The surface we are looking at is mostly loop. One stretch offers cysteines, a histidine and an isoleucine, and another runs from a hydrophobic patch into an acidic helix. It belongs to our target, a 2Fe-2S ferredoxin-type domain-containing protein from Pseudomonadota.

Here is the target: MRSPPVADDNTAFTVKLAQSGQSIEVPAGGTILFSLLEAGIEVPFSCGHGICGTCETEVVEGRPDHRDFILTDEEKAENKTIMICCSRSRTDKLVLDI

And here is the starting minibinder, 86 residues long: SRRRLLEMFQAIERGIERSIEKQRGAEAILVARHHAEVILMYARDPEFADLRRELREILEYGPDDDGEYVLRRLRRIAREAIRRLQ

A model of the two together, with the target as the first chain:
Amino acid sequence: MRSPPVADDNTAFTVKLAQSGQSIEVPAGGTILFSLLEAGIEVPFSCGHGICGTCETEVVEGRPDHRDFILTDEEKAENKTIMICCSRSRTDKLVLDI
Amino acid sequence: SRRRLLEMFQAIERGIERSIEKQRGAEAILVARHHAEVILMYARDPEFADLRRELREILEYGPDDDGEYVLRRLRRIAREAIRRLQ
């Protein structure tokens, strides 16, 4: 179990793609990665488990809910990047540099 | 396919290198154990049986163990898996 219990249940949120302006909904049961792939947006990925860093993506706005095992605690606190294969959002909207 | 598995393990090895550079102490152990669990999910063919045994040993390390040593051991295991797939 992650940190204390009132932390996140997975909730739906919106991802806005900064370069295209497109908005993608990420359902509670889904991931950013697969929501983007389902919408036809090509993004890099490999392991799908937050351990390789291939899916690392720049965050323009919003606060990630980091669930990876590659960023350090300091890097996570900076909120500059996110592992889209496993991490989610603490804000209703997350703007990614895609 | 073996090509996709090779590419995945090469990416995982790059992640291990990043962790060796940046992770310390108990956090390094947590990272190493999670990497081992993921590699175990995918290294299922009989040719990897010895490496699976070594990966299960990675899972036995605790937060007080030498994280850099454990990550380097994990790296050697990943590199051997990669070598066999090439």

The binder covers this surface with its first two helices. Every effect I describe rests on how a structure prediction model rates the interface, so structures and outcomes alike are computed, not measured.

We begin with A11K, in helix 1, where the binder's alanine rests against the target's Cys52. This design is predicted to bind far more weakly. It cannot be placed reliably on the target, perhaps because a long, charged lysine has no room here.

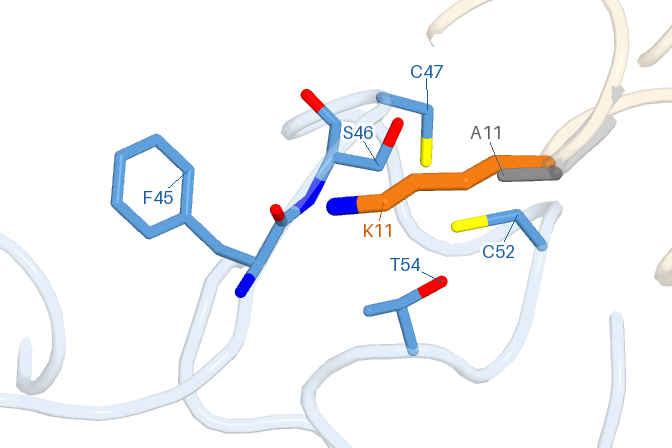
A11K overlaid on the earlier pose, with the old side chain gray, the new one orange, and target residues including Cys47 and Cys52 blue. Each close-up shows one of several predicted models, with close polar atoms joined by dashes; some don't hold up in repeat predictions, and the text doesn't count them.

Further along that helix, S19M replaces a serine that grazes the target's Phe69 and Ile70. The calculation strongly disfavors it. No dependable binding mode emerges, and methionine may simply be too bulky.

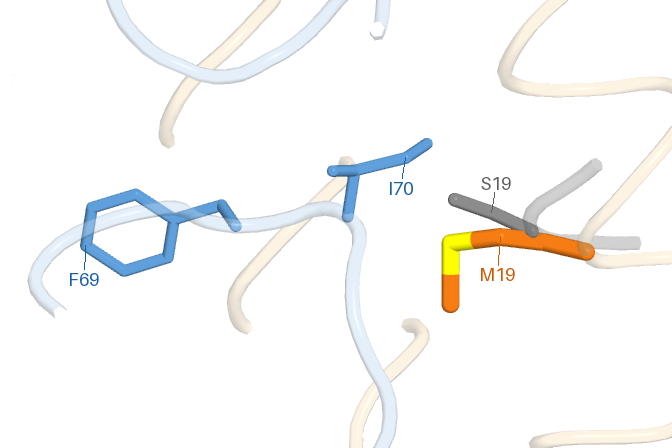
S19M overlaid on the earlier pose, beside target Phe69 and Ile70.

In helix 2, V31L lengthens a valine that sits against target Phe69. This is expected to reduce affinity sharply. The binder's placement becomes uncertain, suggesting that shape matters here as well as hydrophobicity.

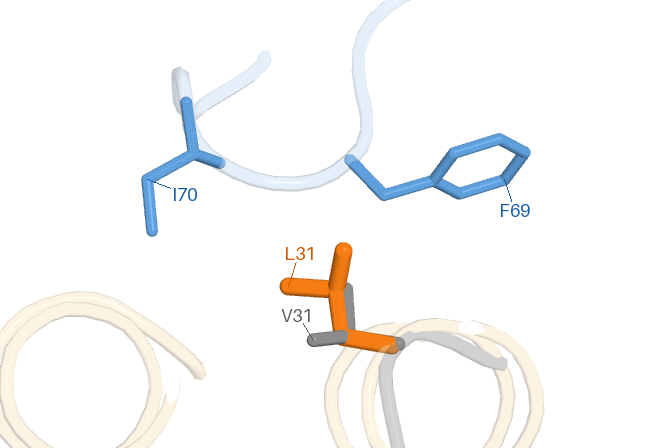
V31L overlaid on the earlier pose, with target Phe69 and Ile70.

Now consider A49R/A78F, in helices 3 and 4, where neither alanine keeps contact with the target. The pair is predicted to strengthen binding, and this becomes the running best. The new residues make no steady contact either, while binder Lys22 and His34 lose their packing against target Thr72 and Ile51, respectively. The contacts don't explain the gain, and we can't credit either mutation alone.

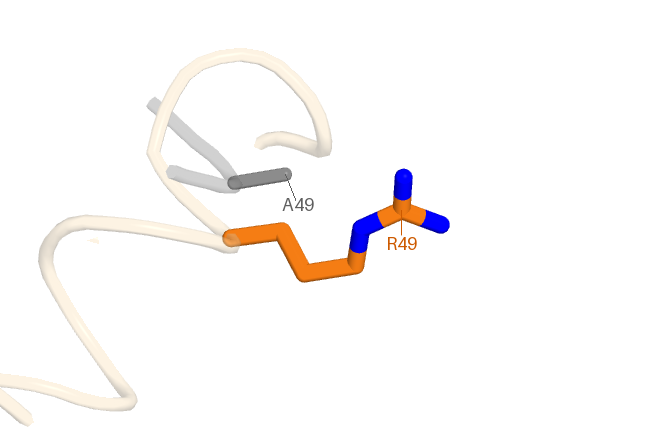
A49R, with no target residue near enough to draw.

On that background, M8F changes a helix 1 methionine lying against target Cys47. Predicted binding is much weaker, and the complex has no clear arrangement. A rigid ring probably cannot settle where the flexible methionine does.

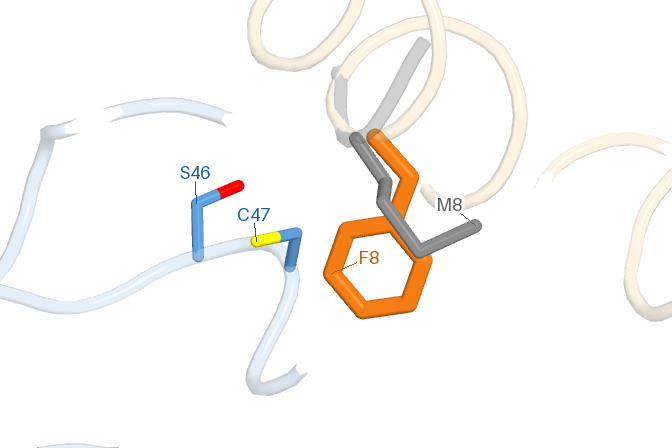
M8F overlaid on the earlier pose, near target Ser46 and Cys47.

L30E puts a charge in helix 2, where leucine leans on target Phe69. It is favored by the calculation, so we carry it forward. The glutamate only skims Phe69; binder Lys22 regains target Thr72, and binder Gln23 loses a hydrogen bond to the target's Ile70 backbone. This may be an exposed edge that suits a polar residue.

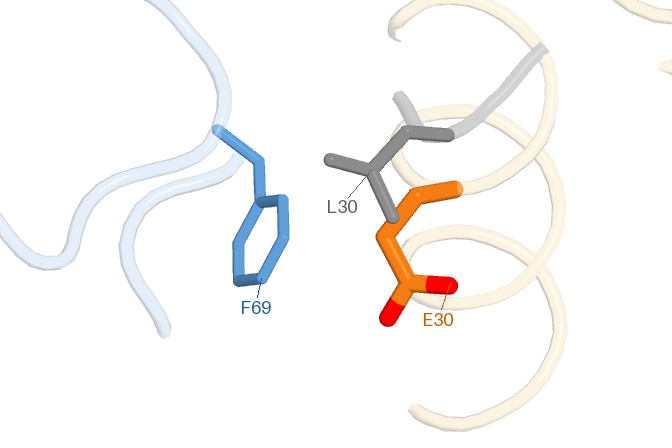
L30E beside target Phe69.

One turn away, E27Q neutralizes a glutamate that touches the target's similarly charged Asp73. The mutation is predicted to weaken binding. Glutamine hardly reaches target Thr72 and Asp73, although binder Glu30 settles against Phe69. The lost packing may outweigh any relief from repulsion, and we keep the glutamate.

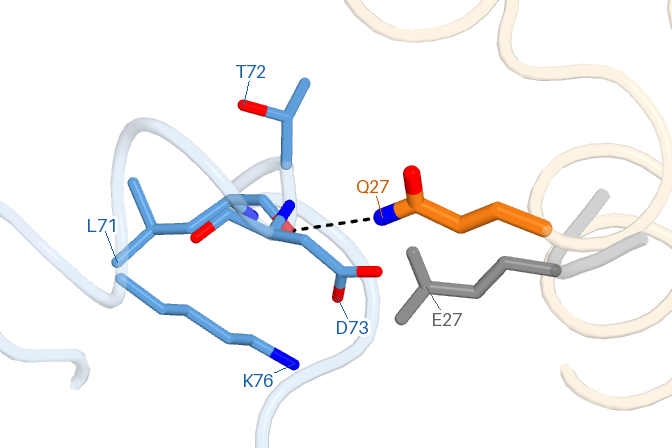
E27Q with target Thr72, Asp73 and Lys76.

A11R returns to the alanine facing target Cys52. It is expected to reduce affinity greatly. Arginine merely brushes Cys52 and nearby Thr54, and binder Tyr42 moves its hydrogen bond from the target's His49 to its Cys47 backbone. A large residue here seems to disturb the wider fit.

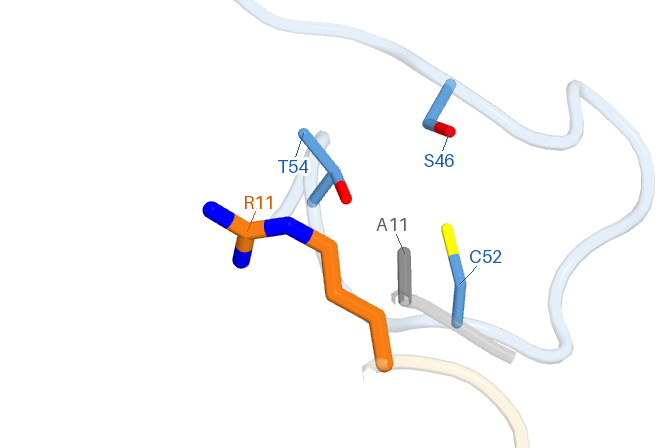
A11R with target Ser46, Cys52 and Thr54.

Q23Y/Y42K changes a loop glutamine that now lacks a steady partner, and a helix 2 tyrosine that packs against and hydrogen-bonds to target His49. The design is heavily disfavored by the calculation, with no trustworthy placement. Losing the tyrosine is a plausible cause, but either mutation could be responsible.

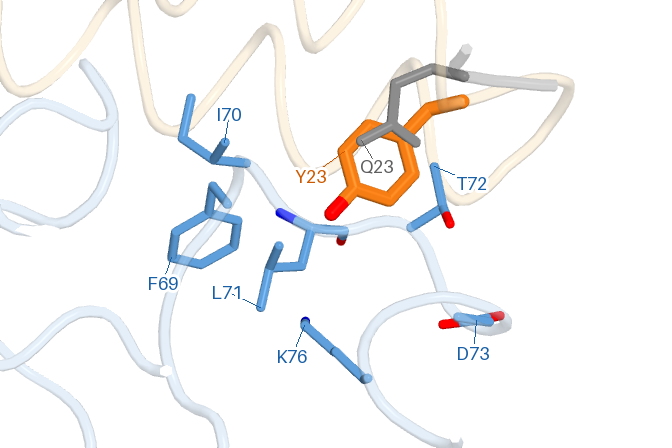
Q23Y overlaid on the earlier pose, near target Phe69 through Asp73.

R18Y/Y42V replaces that same tyrosine together with Arg18 in helix 1, which forms a salt bridge with target Glu56 and lies against Ile70. It is predicted to bind much more weakly. Again the docking is unresolved. Two polar anchors go at once, so their costs can't be separated.

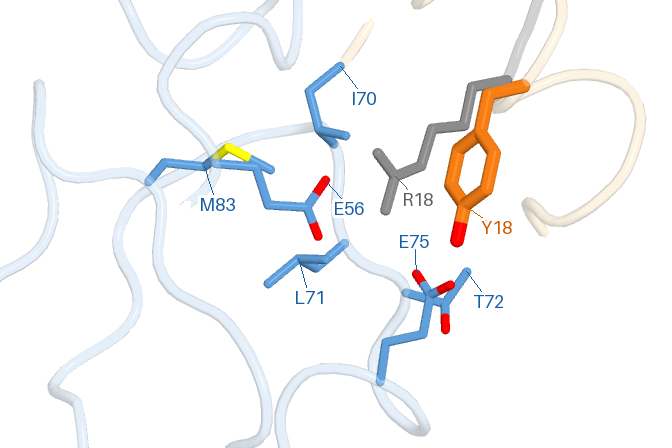
R18Y overlaid on the earlier pose, with target Glu56, Ile70 and Glu75.

Next is H34K, in helix 2, where histidine contacts target Phe69 and hydrogen-bonds to the target's His49 backbone. This is expected to enhance affinity greatly, and it joins the running best. Lysine keeps the Phe69 contact without that hydrogen bond. Its flexible chain may fit better, or its charge may suit an acidic target, but the contacts alone don't account for so large a gain.

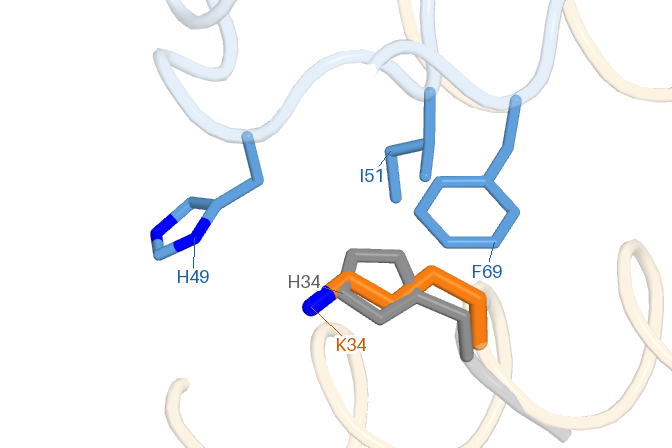
H34K with target His49, Ile51 and Phe69.

With A11L, the alanine against target Cys52 becomes a larger hydrophobic residue. The calculation strongly disfavors it. Leucine makes only glancing contact with target Ser46, Cys52 and Thr54. Binder Gln23 and Val31 gain contacts, but Arg24, in the binder's loop, loses its hydrogen bonds to the target backbone from Phe69 to Leu71. Size, even without charge, appears to be a problem.

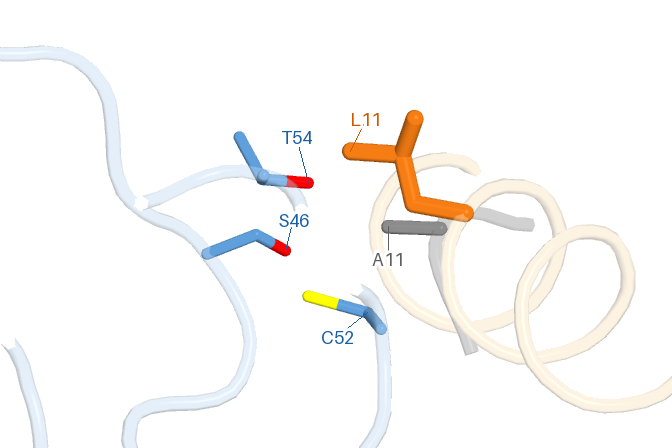
A11L with target Ser46, Cys52 and Thr54.

V31F/Y42H alters two helix 2 residues: the valine, now just brushing target Phe69, and the tyrosine bonded to target His49. Together they are predicted to weaken binding substantially. Phenylalanine does lie against the target's Phe69 and Ile70, but histidine scarcely meets His49, and binder Arg24 loses its backbone bonds. A new salt bridge from binder Arg18 to target Glu75 apparently cannot compensate.

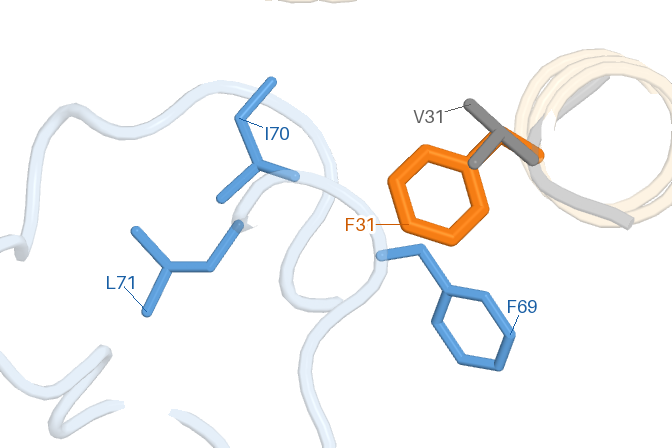
V31F with target Phe69, Ile70 and Leu71.

R18N/H35L swaps the arginine paired with target Glu56 and a helix 2 histidine that touches target Ile51 and bonds to its backbone. Expected affinity falls steeply. Asparagine loses the salt bridge and only grazes target Ile70, while leucine keeps the packing but cannot make the hydrogen bond. Either polar loss could matter, even though binder Lys22 gains a bond to the Ile70 backbone.

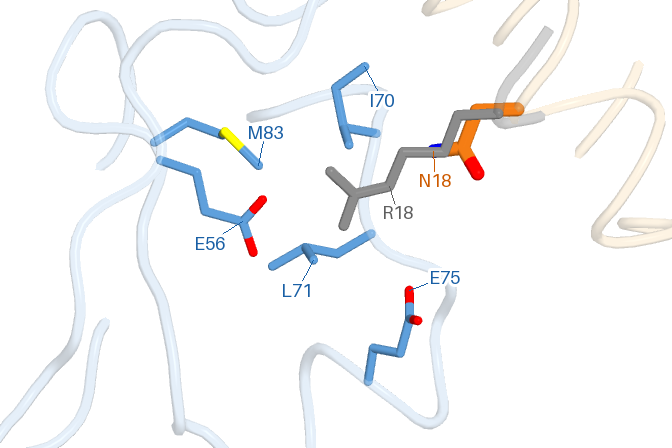
R18N with target Glu56, Ile70 and Glu75.

What about A11I, a branched side chain in place of the alanine on target Cys52? It is predicted to bind far more weakly. Isoleucine preserves that contact, but binder Met8 leaves target Cys47, and binder Arg24 loses its bond to target Phe69. The extra bulk seems to be accommodated at the expense of other contacts.

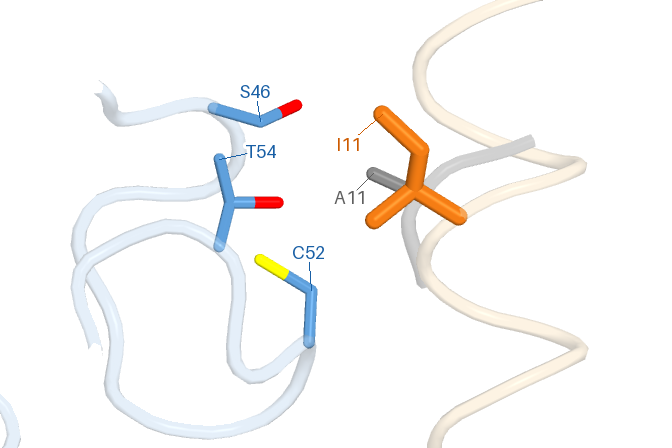
A11I with target Ser46, Cys52 and Thr54.

E27Y revisits the glutamate, which now rests on target Thr72 and Asp73, bonds to the Asp73 backbone and lies near acidic Glu74. Predicted affinity is essentially unchanged, so the running best stands. Tyrosine hydrogen-bonds to the target's Lys76 and Asp68 backbone, while binder Gln23 takes over from Arg24 on target Ile70, Leu71 and Thr72. It looks like an even trade.

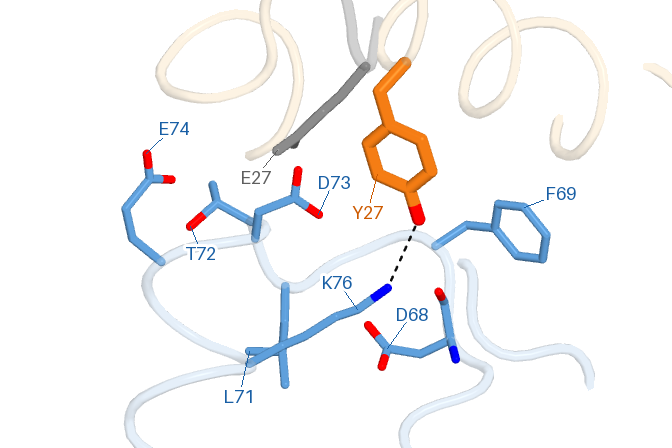
E27Y with target Asp68, Thr72, Asp73 and Lys76.

The best design overall therefore carries L30E/H34K/A49R/A78F. Its interface is modelled with confidence, and it is predicted to bind far more tightly than the start.

Here is its sequence: SRRRLLEMFQAIERGIERSIEKQRGAEAIEVARKHAEVILMYARDPEFRDLRRELREILEYGPDDDGEYVLRRLRRIFREAIRRLQ

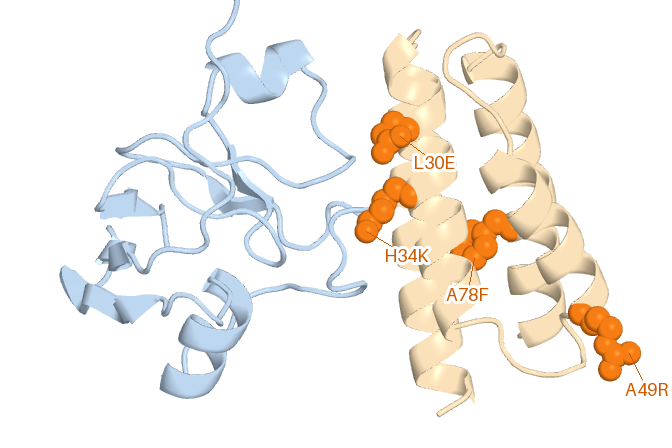
The final complex, with the target pale blue, the binder pale orange, and side chains that differ from the start as orange spheres.

So what does this target want? At its cysteine-bearing loop, the predictions favor a close hydrophobic fit: binder Met8 and Ile12 on Cys47, Val38 and Met41 on His49, and a small Ala11 on Cys52. They also favor keeping the polar anchors, binder Arg18 to target Glu56, His35 to the Ile51 backbone and Tyr42 to His49, although these are changed only in double mutants.

Around the target's Phe69, the calculation prefers lysine at binder position 34, glutamate at 30 and valine at 31. The neighboring target backbone takes hydrogen bonds from the binder's loop, here through Arg24, and position 27 seems to need a side chain that stays in contact, as glutamate and tyrosine do. Away from the interface, Arg49 and Phe78 are favored as a pair. Above all, the predictions argue against added bulk where the binder already sits close: phenylalanine at 8, methionine at 19, leucine at 31, and every larger residue tried at 11.